Biochemist: The target is the MEIS N-terminal domain of psa-3, a transcriptional coregulator from Caenorhabditis elegans.

Its sequence is: TDDIKRLFQSLEQRGVQLSSNRDEVDELMETAILALRTCMVELERVYSLMESFKAKYLATLRRTVCHEALV

The starting design is a 75-residue minibinder: SSRHEAYVALFVGLLKVLRNMGMPIDPVIAAFADLAKSSPKAGRKVKKIYKRLLKKNEGKDEEIVEIIKKVIEAL

In silico complex, binder last:
């Protein structure tokens, strides 16, 4: 996550410096990389949400198993 | 190397990272190829750069070589 952020920070600075000489390759690659960056950020959010859900699910299972064991 | 070579190499590096995160990359490569078709001049230039990058990386990181080949084939 931090490595990805550092990479995009470097790219942002580079893109700002090159904006005055932009051509069709710049447009294509900037679009593709930005879309990929957005996808990767959203994947990290999904992973974080899934980890939270897994913790809650396991806690629910432990509670359920303990309840049935006490019967 | 030019800024274009940097962009081209970066995209492949990000694809490697994405695959390591568990996402299949073939659909992303296909989407990139479709985007390149809307700008054919840029697509041709990028394909030439990927072919050059492929030669530089042959015999080194095989995963990077594999990914570059997939991108070239889609373009």
């Amino acid at each position: 996550t931090d490595d990805i952020k550092r990479l995009f920070q470097s790219l942002e600075q580079r893109g700002v410096q090159l904006s005055s000489n932009r051509d069709e390759v710049d447009e294509l690659m900037e679009t593709a990389i930005l879309a990929l960056r957005t996808c990767m950020v959203e994947l990290e959010r999904v992973y974080s949400l899934m980890e939270s859900f897994k913790a809650k699910y396991l806690a629910t299972l432990r509670r359920t198993v303990c309840h049935e064991a006490l019967v | 190397s030019s800024r274009h070579e940097a962009y081209v190499a970066l995209f492949v590096g990000l694809l490697k990272v994405l695959r390591n995160m568990g996402m299949p990359i073939d659909p992303v490569i296909a989407a990139f190829a479709d985007l390149a078709k809307s700008s054919p001049k840029a697509g041709r230039k990028v394909k030439k750069i990927y072919k050059r990058l492929l030669k530089k990386n042959e015999g080194k990181d095989e995963e990077i070589v594999e990914i570059i080949k997939k991108v070239i084939e889609a373009l």

What is the site like?

Structural biologist: It is mostly helical, running from target Asn21 to Tyr47. One end is acidic, with Asp23, Glu24, Asp26, Glu27 and Glu30, and leads into a hydrophobic strip that includes Leu28, Met29, Ala32, Ile33, Leu36 and Met40. Every structure and outcome here is a computed prediction, not a laboratory measurement.

Biochemist: The first step is L35K+S39K. How does it fare?

Structural biologist: It ranks better and becomes the current lead. In binder helix 2, Leu35 lies against target Leu28, Thr31 and Ala32, whereas Lys35 keeps only Leu28. In the following loop, Ser39 just grazes target Glu24, while Lys39 forms a salt bridge with target Glu27. Positive charge plausibly suits this acidic area, but neither substitution can be credited alone.

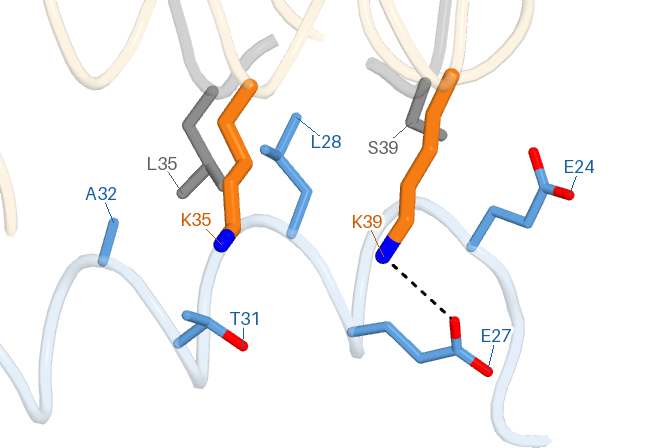
L35K+S39K near target Glu24, Glu27, Leu28, Thr31 and Ala32, with old side chains gray, new ones orange and target residues blue. In every panel, a dashed line is a polar contact in that particular model; only those that persist from model to model count as bonds in the text.

Biochemist: What about L18Y, in helix 1?

Structural biologist: This ranks better and is carried forward. Both leucine and tyrosine contact target Leu36, Cys39 and Met40. Nearby, binder Leu14 and Val17 gain contact with target Met40, though some other contacts disappear. The larger side chain may settle the helix differently on the hydrophobic strip.

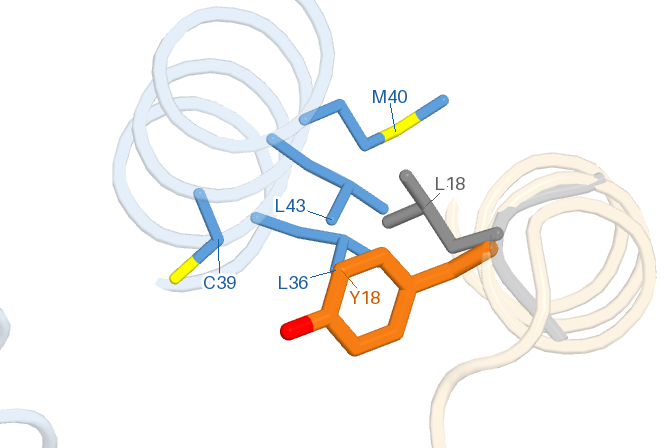
L18Y beside target Leu36, Cys39, Met40 and Leu43, with the old binder superimposed on the new pose.

Biochemist: And L10Q, on the same helix?

Structural biologist: It ranks slightly better, so it joins the current lead. Glutamine rests on target Ile33 as leucine does, and binder Leu14 now reaches target Arg37. The contacts offer little explanation for the gain.

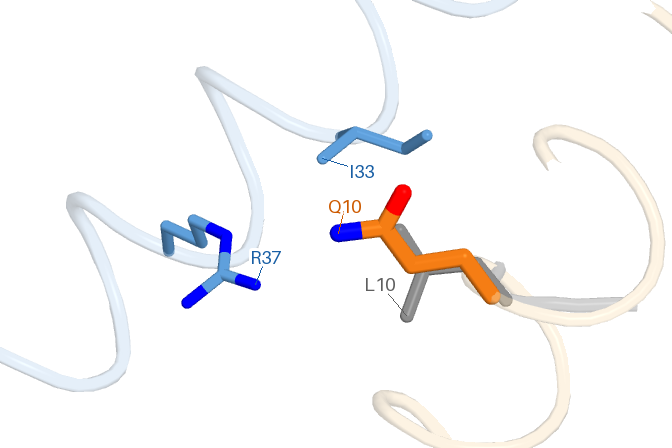
L10Q with target Ile33 and Arg37.

Biochemist: What does A42R do in helix 3?

Structural biologist: The ranking hardly moves, and Ala42 stays. Alanine touches target Glu24 and Val25; arginine touches Glu24 and Leu28 without forming a salt bridge. A positive charge near an acid does not guarantee a gain.

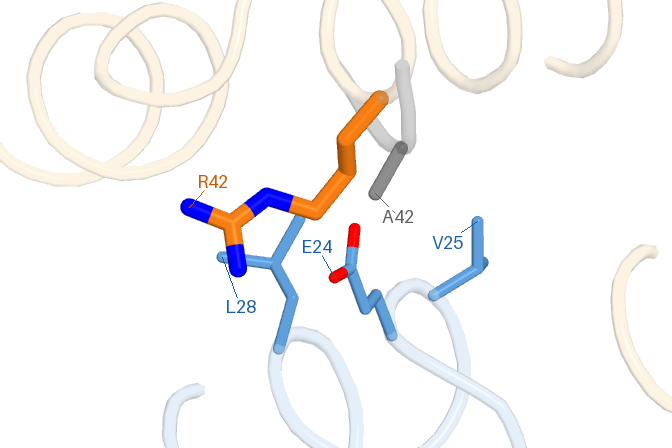
A42R with target Glu24, Val25 and Leu28.

Biochemist: How about Y50F, also in helix 3?

Structural biologist: It ranks about the same and is not kept. Binder Tyr50 only brushes target Met29, and phenylalanine has no consistent target partner, so the hydroxyl seems to matter little to the interface.

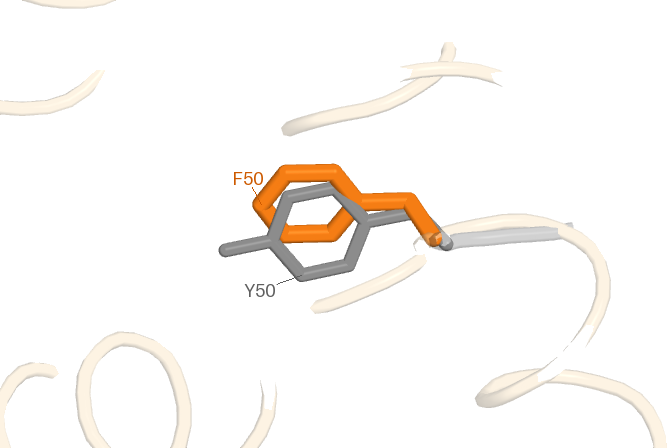
Y50F, with the old binder overlaid on the new pose and no target residue near enough to draw.

Biochemist: Back in helix 1, what happens with F11V?

Structural biologist: That ranks slightly worse, so Phe11 remains. Its ring spans target Met29, Ala32, Ile33 and Leu36, while valine reaches only Met29 and Ile33. Valine is still hydrophobic, but probably too small to cover the middle of the strip.

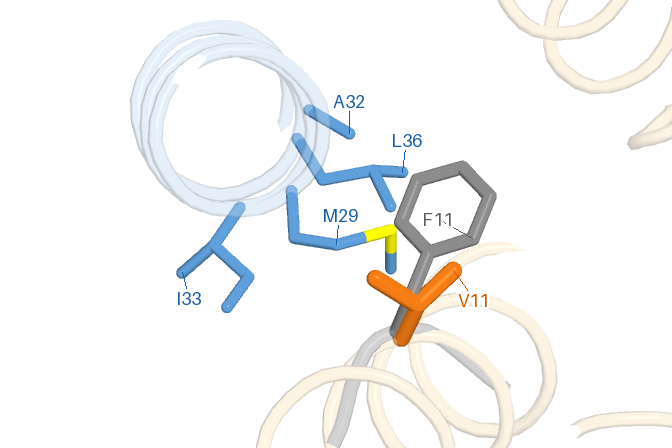
F11V against target Met29, Ala32, Ile33 and Leu36, with the old binder overlaid on the new pose.

Biochemist: And the step Y18M+F32L?

Structural biologist: It ranks far worse, leaving the current lead unchanged. Binder Tyr18 covers target Leu36, Cys39, Met40 and Leu43, and Phe32, in binder helix 2, covers target Leu28, Met29 and Ala32. The variant cannot be placed reliably, so its contacts are unknown. Removing both rings may undermine packing along the strip, though their shares cannot be separated.

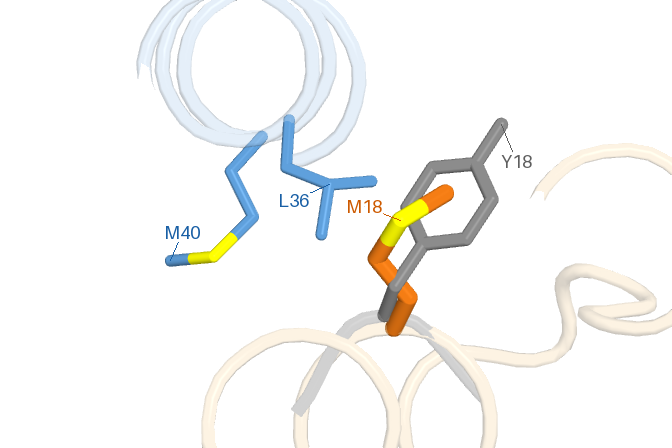
Y18M near target Leu36 and Met40, with the old binder overlaid on the new pose.

Biochemist: What about Y7V+F11V?

Structural biologist: This pair ranks far worse and is dropped. Tyr7, in binder helix 1, lies against target Asp26, Met29, Glu30 and Ile33 and hydrogen bonds to Glu30, next to the patch under binder Phe11. With both valines, the prediction gives no trustworthy arrangement. Since F11V alone costs little, shortening residue 7 appears to add much of the damage, at least when Phe11 is also gone.

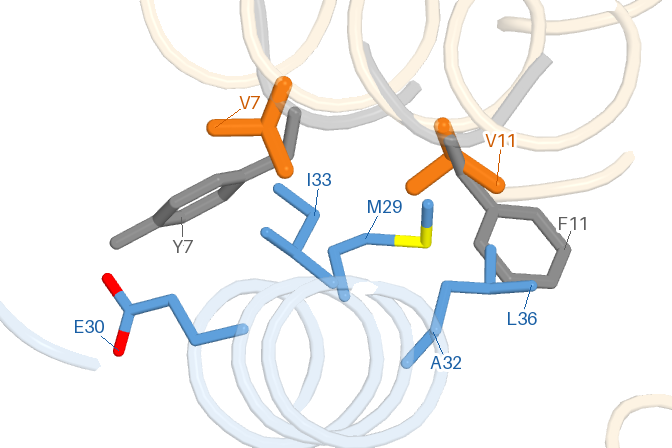
Y7V+F11V near target Met29, Glu30, Ala32, Ile33 and Leu36, with the old binder overlaid on the new pose.

Biochemist: Where does Q10V+F32E land?

Structural biologist: It ranks worse, and neither substitution is kept. Valine touches target Ile33 just as glutamine does. Of Phe32's target partners, Leu28, Met29 and Ala32, glutamate retains only Ala32, and binder Lys35 and Ala36 lose Leu28 too. A carboxylate on the hydrophobic strip is the likelier cause, although this step does not isolate it.

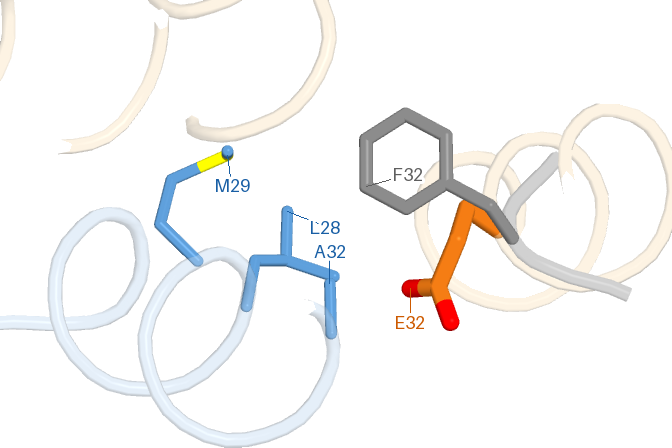
F32E with target Leu28, Met29 and Ala32.

Biochemist: How does H4K compare?

Structural biologist: It ranks about level, and His4 is retained. Early in helix 1, histidine hydrogen bonds to target Asp23 and Asp26 and touches Val25. Lysine keeps those partners, with salt bridges to the acids. Either kind of polar pairing seems adequate.

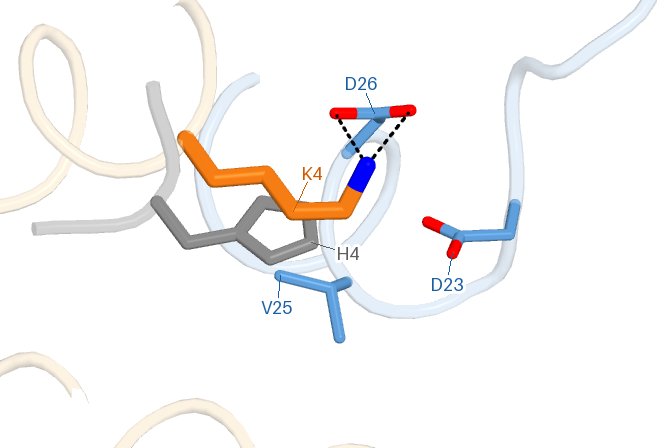
H4K with target Asp23, Val25 and Asp26.

Biochemist: And Q10R?

Structural biologist: The ranking is essentially unchanged, so Gln10 stays. Both side chains rest on target Ile33, but arginine also brings its charge close to target Arg37. Any repulsion there appears small or offset elsewhere.

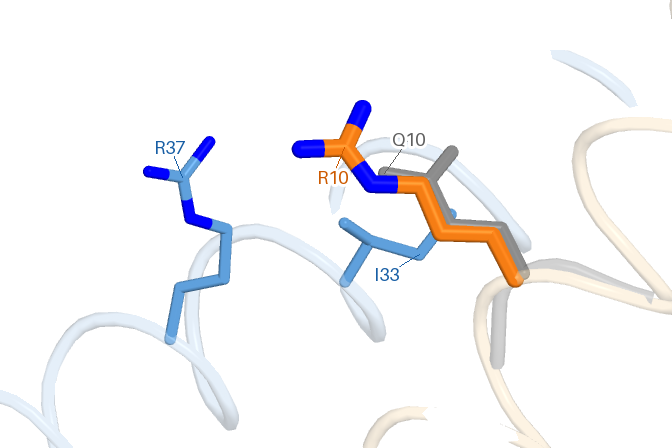
Q10R with target Ile33 and Arg37.

Biochemist: What does Y7W do?

Structural biologist: It ranks on a par with the current lead and is set aside. Tryptophan keeps tyrosine's contacts with target Met29, Glu30 and Ile33, adds Leu11 and Arg14, and hydrogen bonds to Asp26 instead of Glu30. Meanwhile, binder Gln10 loses target Ile33 and binder Met21 loses target Glu44, so gains and losses may cancel.

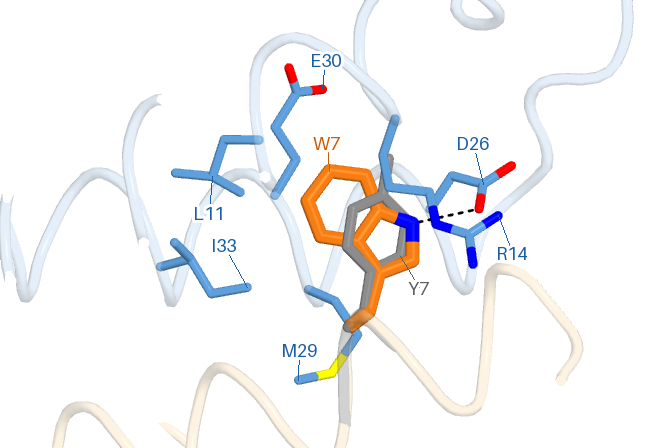
Y7W among target Leu11, Arg14, Asp26, Met29, Glu30 and Ile33, with the old binder overlaid on the new pose.

Biochemist: And Y7K, at the same position?

Structural biologist: That ranks slightly better and becomes the current lead. Lysine replaces tyrosine's hydrogen bond with salt bridges to target Asp26 and Glu30, while still lying along Met29 and Ile33. Binder Arg3 also gains a salt bridge with target Asp23 and a hydrogen bond to the backbone of Asn21. A long hydrocarbon stem with a charged tip plausibly suits this border between acidic and hydrophobic surfaces.

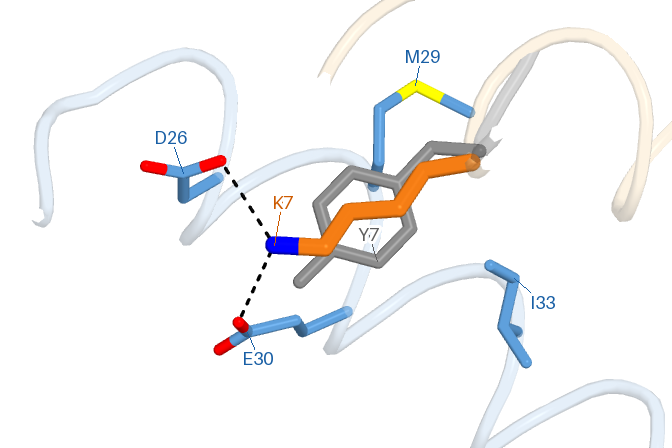
Y7K with target Asp26, Met29, Glu30 and Ile33.

Biochemist: How does F11K+K35M fare?

Structural biologist: The pair ranks worse and is discarded. Lys11 keeps target Met29 and Ala32 but loses phenylalanine's contacts with Ile33 and Leu36. Met35 extends beyond target Leu28 to Phe8, Thr31 and Ala32, while binder Lys39 loses its salt bridge with target Glu27. A charge in the middle of the strip may outweigh methionine's added packing, but either substitution could contribute.

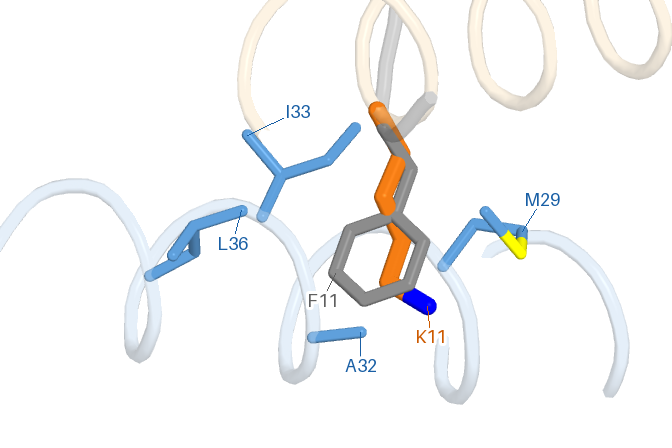
F11K near target Met29, Ala32, Ile33 and Leu36, with the old binder overlaid on the new pose.

Biochemist: What about K39R, in the loop?

Structural biologist: It ranks about the same, so Lys39 stays. Arginine preserves the salt bridge with target Glu27 and also touches Glu24, while binder Lys35 and Ala36 slip off target Leu28. The two basic residues look roughly interchangeable here.

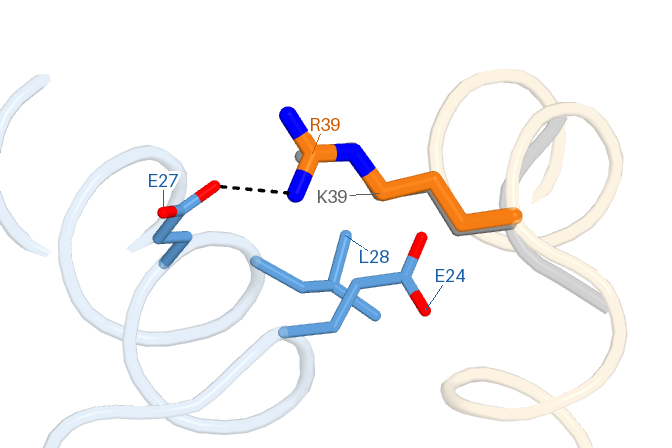
K39R with target Glu24, Glu27 and Leu28.

Biochemist: And K39Y?

Structural biologist: The ranking holds steady, and the current lead is unchanged. Tyrosine trades the salt bridge for a hydrogen bond to target Glu27 and lies against Glu24, Glu27 and Leu28. That suggests positive charge is not essential at this position.

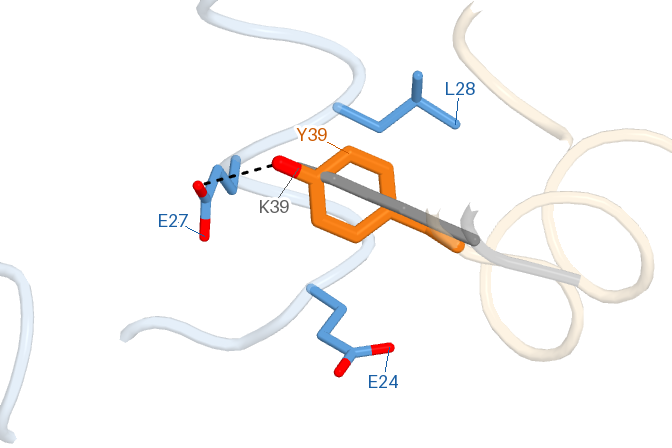
K39Y with target Glu24, Glu27 and Leu28.

Biochemist: Which design is best overall?

Structural biologist: The one carrying Y7K+L10Q+L18Y+L35K+S39K. It ranks far better than the start, and its interface is predicted with moderate confidence.

Its sequence is: SSRHEAKVAQFVGLLKVYRNMGMPIDPVIAAFADKAKSKPKAGRKVKKIYKRLLKKNEGKDEEIVEIIKKVIEAL

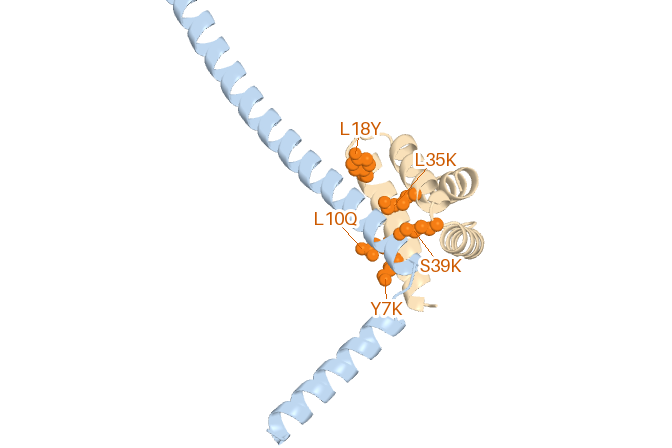
The final complex, with the target pale blue, the binder pale orange and side chains that differ from the start as orange spheres.

Biochemist: So what does this target want from a binder?

Structural biologist: The predictions favor aromatic side chains along the hydrophobic strip: binder Phe32 over target Leu28, Met29 and Ala32, binder Phe11 in the middle, and binder Tyr18 over target Leu36, Cys39, Met40 and Leu43. Binder Leu14, Val17 and Met21 add hydrophobic packing around target Met40.

At the acidic end, they favor basic or hydrogen-bonding side chains. Binder Arg3 and His4 meet target Asp23 and Asp26, and lysine, arginine or tyrosine at binder position 39 engages target Glu27. Binder position 7 suits a side chain long enough to reach both surfaces, with lysine slightly ahead.

They weigh against shrinking binder positions 7 and 11 together, or 18 and 32 together. On the evidence of paired substitutions, charges at binder positions 11 and 32 are probably best avoided too.